# Tuning a nanobody against a RelE/ParE family toxin

Our starting design is a nanobody sitting across a helical face and neighbouring strand of a type II toxin-antitoxin system RelE/ParE family toxin from Parabacteroides. Nothing here has been tested at the bench: structures and binding effects all come from a model.

Target (possibly one domain of the protein): MVTHLDWSAKARRNLNQIFVYYKKKSGQAAVRLFNKILDEAETLLIFPEAGKIEPLGEDMQICYRSLVIEKHFKLIYYSKNDAIRIVAIWDCRRNPSSFKQFVGK

Starting nanobody: QVQLVESGGGLVQPRGSLRLSCAASGFPVSTAVMSWYRQAPGKEREMVSTILRGGGLTNYSDSVKGRFTISRDNAKNTVYLHMNSLKPEDTAVYYCNAGNLFIDPWGQGTQVTVSS

Backbone model:
């Protein structure tokens, strides 16, 4: 049974950057998107394999999964013991070649 | 100040029922994933049940499925664990936990003892 989500520093920064960007357009839209991202991430406590194995990370050491949120954001994560480590929030409109650098080191 | 206070524990006969309460202060329970854990003497703390923020999706450990029900009352800022068909194996200190990006408070626990 997965017991908690472990949000990385990068994932927290990604979430904050998304919030700040959308707040400039609409405070209500920013809050809705923020809560949607949190709600979707929390479903992983119950359905840890809900995200597909991420194709852009197939040759990386860690088996990353991704959960699509609001059409073009991906929550990038992997399972670690009884936790889900949320590594990043990826914008699918970005160049795919930057994925490994964005997620990895 | 963020705080959780459990109550409703006690001594109960096998096949009996109890309702535990977890009263929160300093934050709305609707903004956190709320969970019940338990720890029997000499054992590791284990998750019993969780209720997600949003739509109230719930999960249960295999040992309590069908016997326990977690629920949330946002107006009272309280989470409940309804325990039915209690067994001696359910004897433990029960802890309430809340979690989100910003907080991870724990209550001090409430003792549940099911006589054998």
């Amino acid at each position: 049974m997965v017991t908690h989500l472990d949000w990385s520093a990068k994932a927290r920064r990604n979430l904050n950057q998304i919030f700040v960007y959308y707040k400039k357009k609409s405070g209500q839209a920013a809050v809705r998107l923020f809560n949607k991202i949190l709600d979707e991430a929390e479903t992983l406590l119950i359905f840890p394999e809900a995200g597909k194995i991420e194709p852009l990370g197939e040759d990386m050491q860690i088996c990353y999964r991704s959960l699509v949120i609001e059409k073009h954001f991906k929550l990038i994560y992997y399972s670690k013991n009884d936790a889900i480590r949320i590594v990043a929030i990826w914008d699918c409109r970005r160049n795919p070649s930057s994925f490994k650098q964005f997620v990895g080191k | 100040q963020v705080q959780l206070v459990e109550s409703g524990g006690g001594l109960v006969q096998p096949r009996g029922s109890l309702r535990l309460s977890c009263a929160a202060s300093g934050f709305p329970v609707s903004t956190a994933v709320m969970s019940w854990y338990r720890q029997a003497p000499g054992k590791e703390r284990e998750m019993v049940s969780t209720i997600l923020r949003g739509g109230g999706l719930t999960n249960y450990s295999d040992s309590v499925k069908g016997r326990f029900t977690i629920s949330r009352d946002n107006a009272k800022n309280t989470v409940y664990l309804h325990m039915n068909s209690l067994k001696p194996e359910d004897t433990a200190v029960y802890y309430c936990n809340a979690g989100n990006l910003f907080i991870d408070p724990w209550g001090q626990g409430t003792q549940v003892t099911v006589s054998s």

Numbering runs sequentially along each chain. The nanobody's CDR2 places Leu52 and Arg53 against the target helix carrying Asp39 and Glu42, with Val33 of CDR1 alongside. Its Met47 and Asn59 meet the target's N-terminus, while Leu101 of CDR3 rests against target Trp7, Arg12 and Leu38.

Every swap is in the nanobody, and each mutant is built on and compared with the baseline, the best design so far.

## 1. What does Gly99Lys do in CDR3?

Prediction: binding is reduced. Glycine has no steady contact, whereas lysine reaches His4 on the target's strand. That added contact doesn't explain the decline.

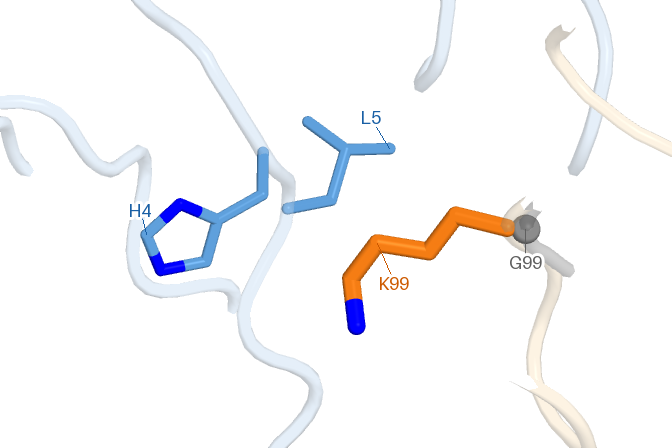
Gly99Lys near target His4 and Leu5, with the old side chain gray, the new one orange and target residues blue. The close-ups each come from a single predicted structure, whose polar contacts are dashed; some don't hold up in repeat predictions, and the text doesn't count them.

## 2. How does Leu52Phe fare in CDR2?

Prediction: binding is sharply reduced. Leucine nestles against target Glu42, Leu45 and Ile46, but with phenylalanine the model cannot place the nanobody reliably. The rigid ring may be too bulky.

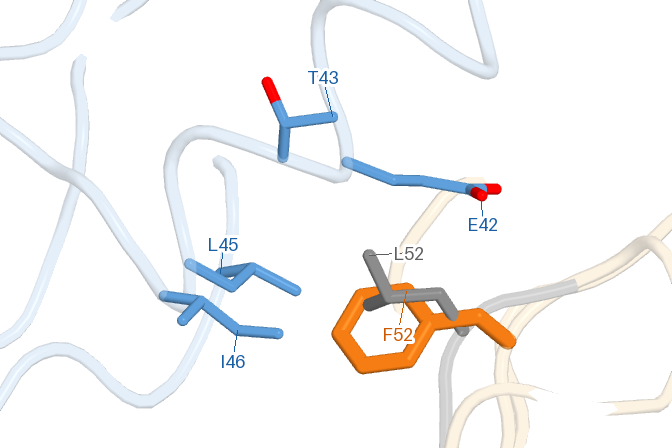
Leu52Phe beside target Glu42, Thr43, Leu45 and Ile46.

## 3. What happens next door with Arg53Lys?

Prediction: binding is reduced. Arginine hydrogen-bonds to target Asn35, forms a salt bridge with Asp39 and lies against Leu38 and Glu42. Lysine pairs with both acids but loses Asn35 and Leu38, suggesting that arginine's broad, hydrogen-bonding tip offers more than charge.

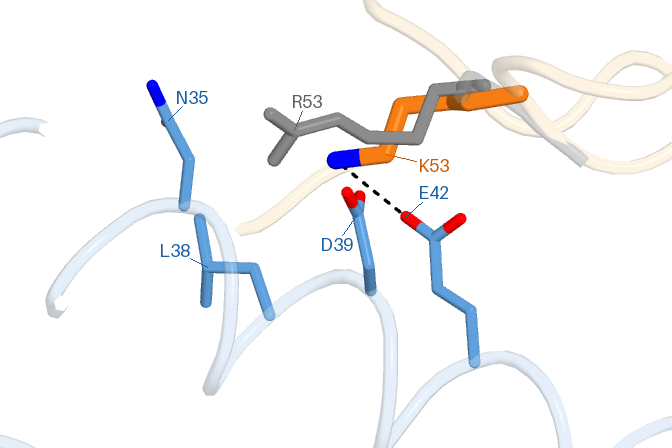
Arg53Lys with target Asn35, Leu38, Asp39 and Glu42.

## 4. And Arg53Gly?

Prediction: a large reduction in binding. Glycine has no side chain to replace arginine's hold on the helix, and no dependable pose emerges.

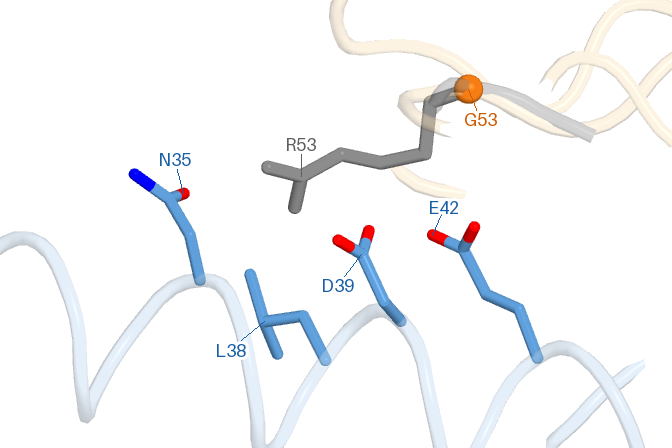
Arg53Gly laid onto the baseline's pose, by target Asn35, Leu38, Asp39 and Glu42.

## 5. What comes of Leu52Tyr/Arg53Trp/Leu101Thr?

Prediction: binding is greatly reduced. The pose becomes uncertain. Two large rings enter CDR2, a positive charge leaves, and CDR3 trades its leucine for a smaller, polar residue. Any of these could be responsible.

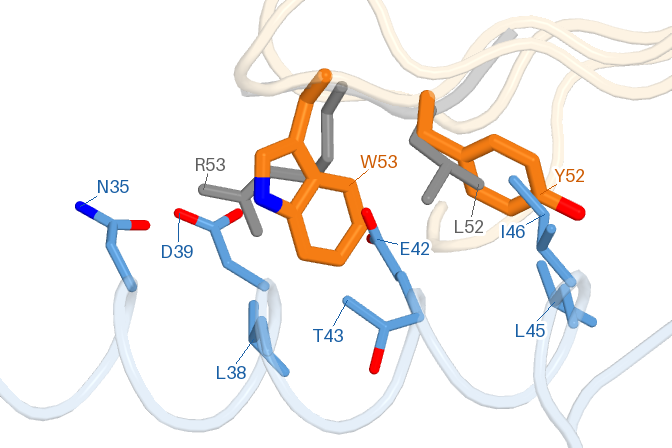
Leu52Tyr and Arg53Trp laid onto the baseline's pose, along target helix residues from Asn35 to Ile46.

## 6. What is the effect of Thr58Val?

Prediction: binding is reduced. This CDR2 swap exchanges a hydroxyl for a methyl. Both residues only graze target Ile46, so the contacts offer no explanation.

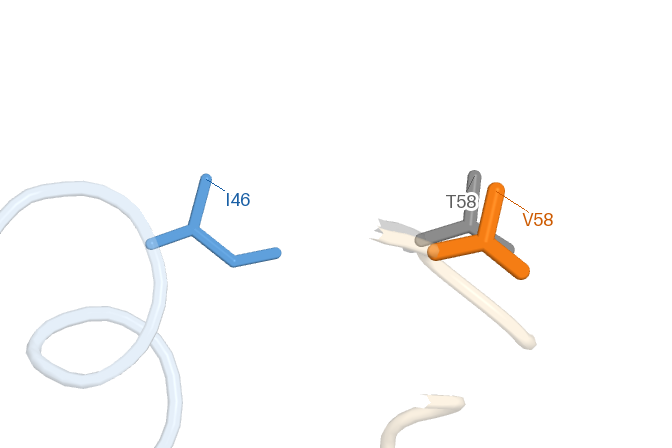
Thr58Val near target Ile46.

## 7. Where does Asn59Asp lead?

Prediction: to much reduced binding. Asparagine in CDR2 rests on target Met1 and Ile46, while aspartate leaves the model unsure of the pose. A negative charge is probably costly against these hydrophobic neighbours.

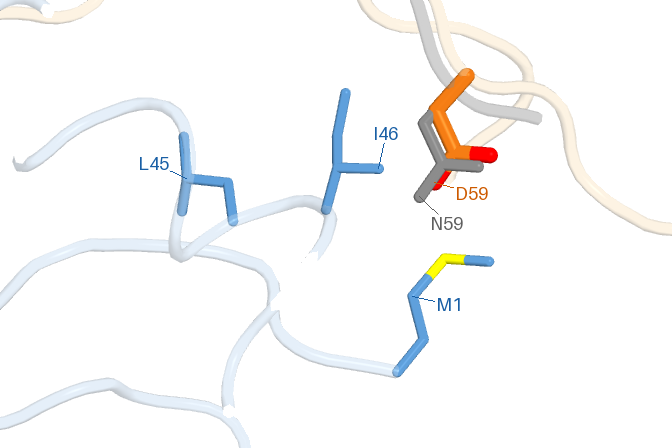
Asn59Asp with target Met1, Leu45 and Ile46.

## 8. How does Thr50Leu fare?

Prediction: binding is greatly improved. Threonine at this CDR2 position makes no lasting contact, but leucine reaches target Met1. Burying more hydrophobic surface plausibly outweighs the lost contact between nanobody Asn59 and target Ile46. This becomes the baseline.

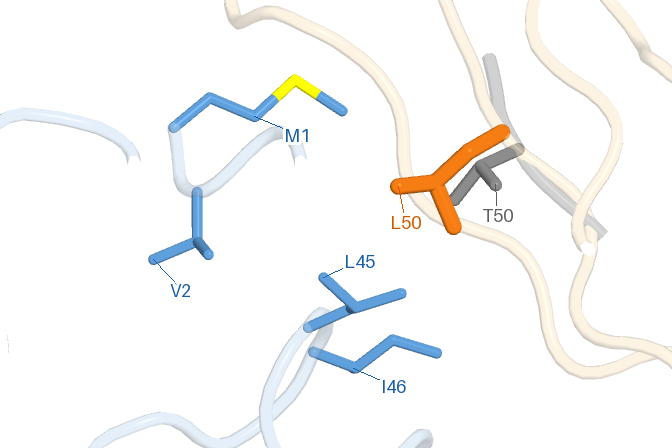
Thr50Leu among target Met1, Val2, Leu45 and Ile46.

## 9. What does Arg53Asn do?

Prediction: binding is sharply reduced. In this baseline, arginine pairs with target Asp39 and Glu42 and hydrogen-bonds to Asn35's side chain and backbone. Asparagine, probably too short and lacking the charge, yields no reliable pose.

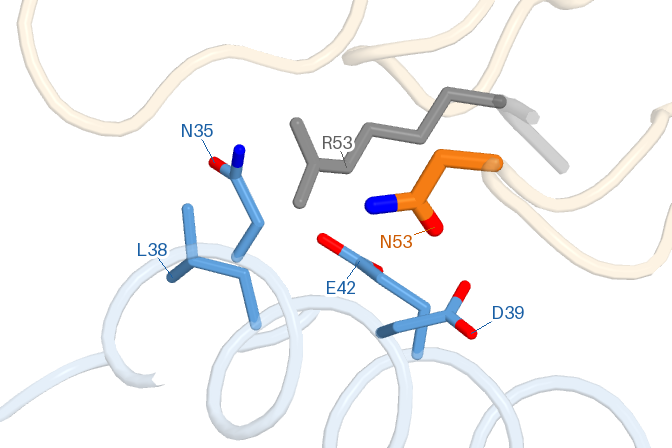
Arg53Asn facing target Asn35, Leu38, Asp39 and Glu42.

## 10. What comes of Thr31Ser/Gly54Lys/Gly99Lys?

Prediction: binding is improved. In CDR2, Lys54 forms a salt bridge with target Asp39 where glycine had no steady contact. Lys99 again meets target His4, and CDR1 position 31 stays off the interface. Nanobody Arg53 loses its hydrogen bonds to target Asn35.

The new salt bridge is a plausible cause, since Gly99Lys alone fared worse earlier, but this mutant cannot separate the swaps. All three carry forward.

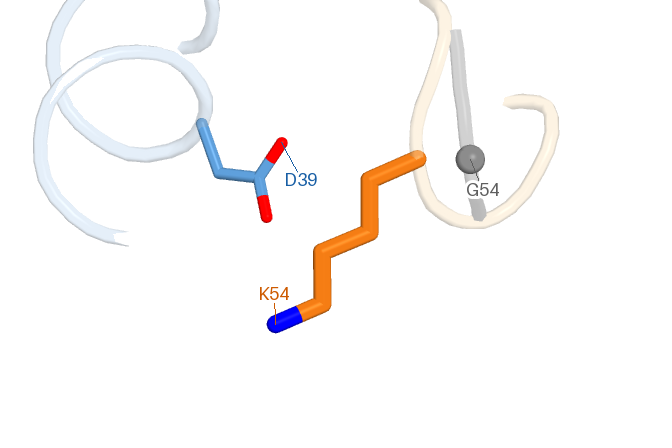
Gly54Lys beside target Asp39.

## 11. What happens with Leu52Asn?

Prediction: binding is improved. Asparagine gives up leucine's contacts with target Leu45 and Ile46, keeping only Glu42. Meanwhile, nanobody Arg53 regains its hydrogen bonds to target Asn35 and adds one from its backbone to Glu42. A compact polar neighbour may help the arginine settle. Asn52 joins the baseline.

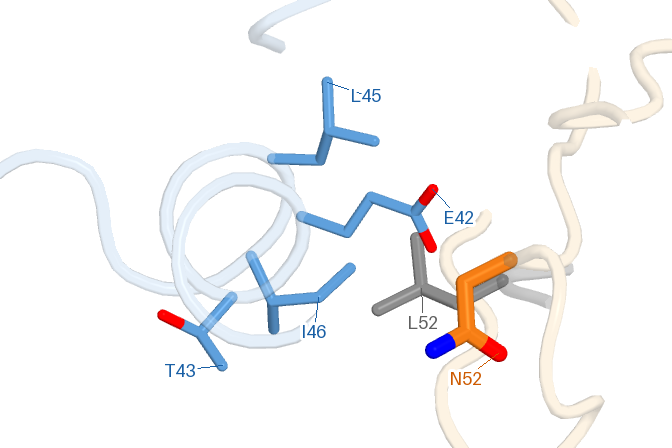
Leu52Asn with target Glu42, Thr43, Leu45 and Ile46.

## 12. How does Leu50Thr/Asn52Leu/Lys54Ala compare?

Prediction: binding is reduced. Leu52 recovers target Leu45 and Ile46, but Thr50 loses Met1 and Leu45, and Ala54 touches Asp39 without a salt bridge. Nanobody Arg53 also lets go of target Asn35, and nanobody Leu57 of target Thr43. The cost can't be assigned to one swap.

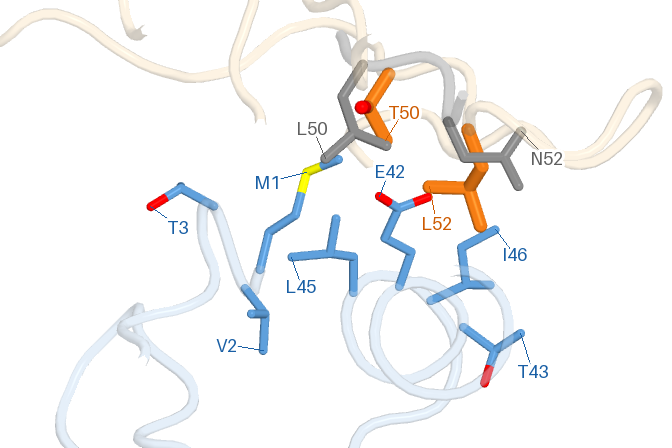
Leu50Thr and Asn52Leu near target Met1, Glu42, Leu45 and Ile46.

## 13. What about Leu50Ile/Arg53Ser/Lys54Tyr?

Prediction: binding is greatly reduced. Ile50 keeps target Met1 and Leu45, Ser53 hydrogen-bonds only to Glu42, and Tyr54 leans on Asp39. Nanobody Leu101 also slips off target Phe34. Losing the salt bridges from positions 53 and 54 is a likely cause, though no swap is isolated.

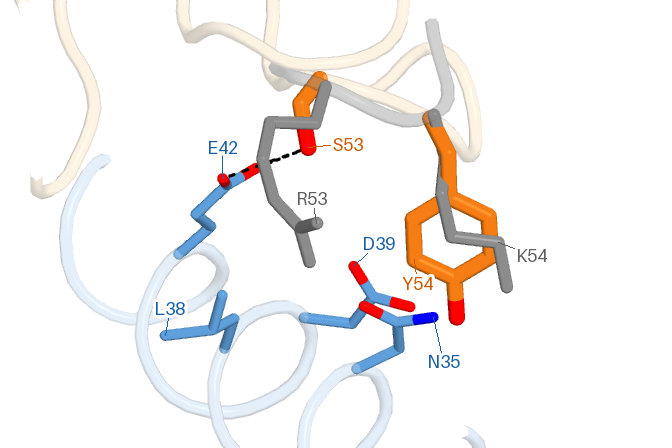
Arg53Ser and Lys54Tyr by target Asn35, Leu38, Asp39 and Glu42.

## 14. Where does Asn52Tyr lead?

Prediction: to a steep reduction in binding. Asparagine sits against target Glu42, whereas tyrosine gives no trustworthy pose. As with phenylalanine, crowding is a reasonable guess.

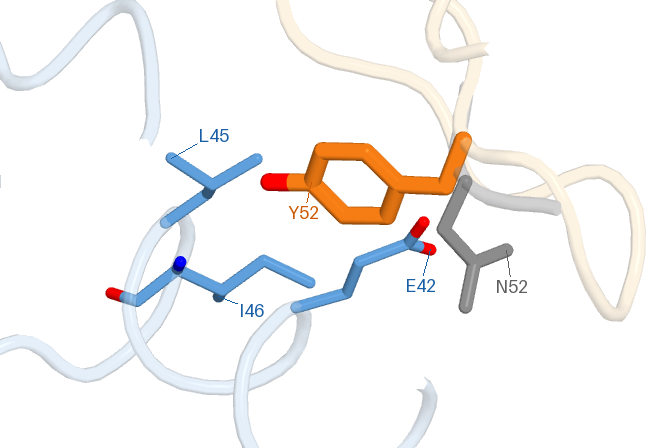
Asn52Tyr with target Glu42, Leu45 and Ile46.

## 15. What does Lys99Arg do?

Prediction: binding is essentially unchanged. Both long, positive side chains lie against target His4. The baseline keeps lysine.

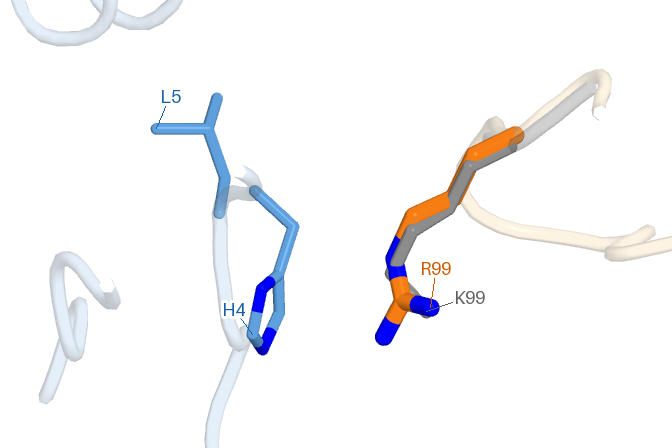
Lys99Arg near target His4 and Leu5.

## 16. What is the effect of Asn52Arg?

Prediction: binding is sharply reduced. Arginine still touches target Glu42 but forms no salt bridge. Nanobody Arg53 loses its hydrogen bonds to target Asn35, and nanobody Leu57 leaves target Thr43. Another large side chain here seems to disturb the loop.

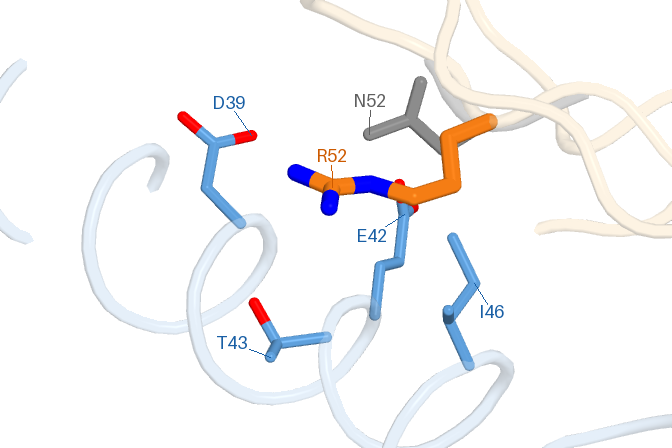
Asn52Arg among target Asp39, Glu42, Thr43 and Ile46.

## What this target wants

The best design is mutant 11, carrying Thr31Ser/Thr50Leu/Leu52Asn/Gly54Lys/Gly99Lys. Its predicted binding is much improved over the start, and its interface is confidently modelled.

Final nanobody: QVQLVESGGGLVQPRGSLRLSCAASGFPVSSAVMSWYRQAPGKEREMVSLINRKGGLTNYSDSVKGRFTISRDNAKNTVYLHMNSLKPEDTAVYYCNAKNLFIDPWGQGTQVTVSS

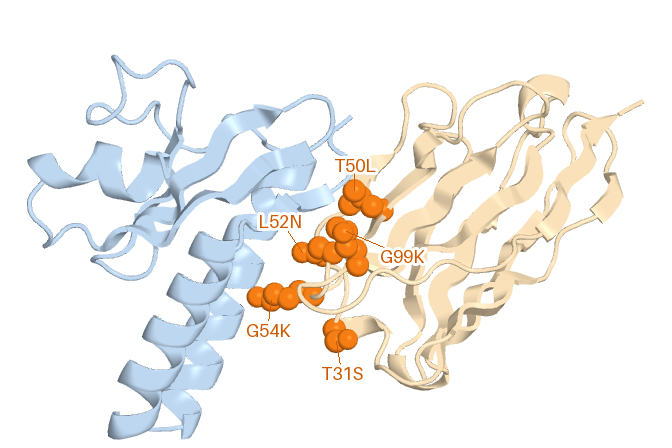
The final complex, with the target pale blue, the nanobody pale orange and side chains that differ from the start as orange spheres.

The predictions favor a CDR2 that brings positive charge to the target's acidic helix. Arg53 is central, engaging target Asn35, Leu38, Asp39 and Glu42, and every replacement tried fares worse. Lys54 adds a salt bridge to target Asp39, though it was never tested alone. Position 52 does best with compact, polar asparagine.

Nearby, the model favors hydrophobic leucine at nanobody position 50, against target Met1 and Leu45, and neutral asparagine at 59, against Met1 and Ile46. Nanobody Val33, Met47, Leu57 and Leu101 supply further packing, but their individual value is untested. Lysine and arginine score alike at 99, with no evidence that either beats glycine.

The swaps to avoid, by these predictions, are aromatic rings or arginine at 52, anything replacing Arg53, aspartate at 59 and valine at 58.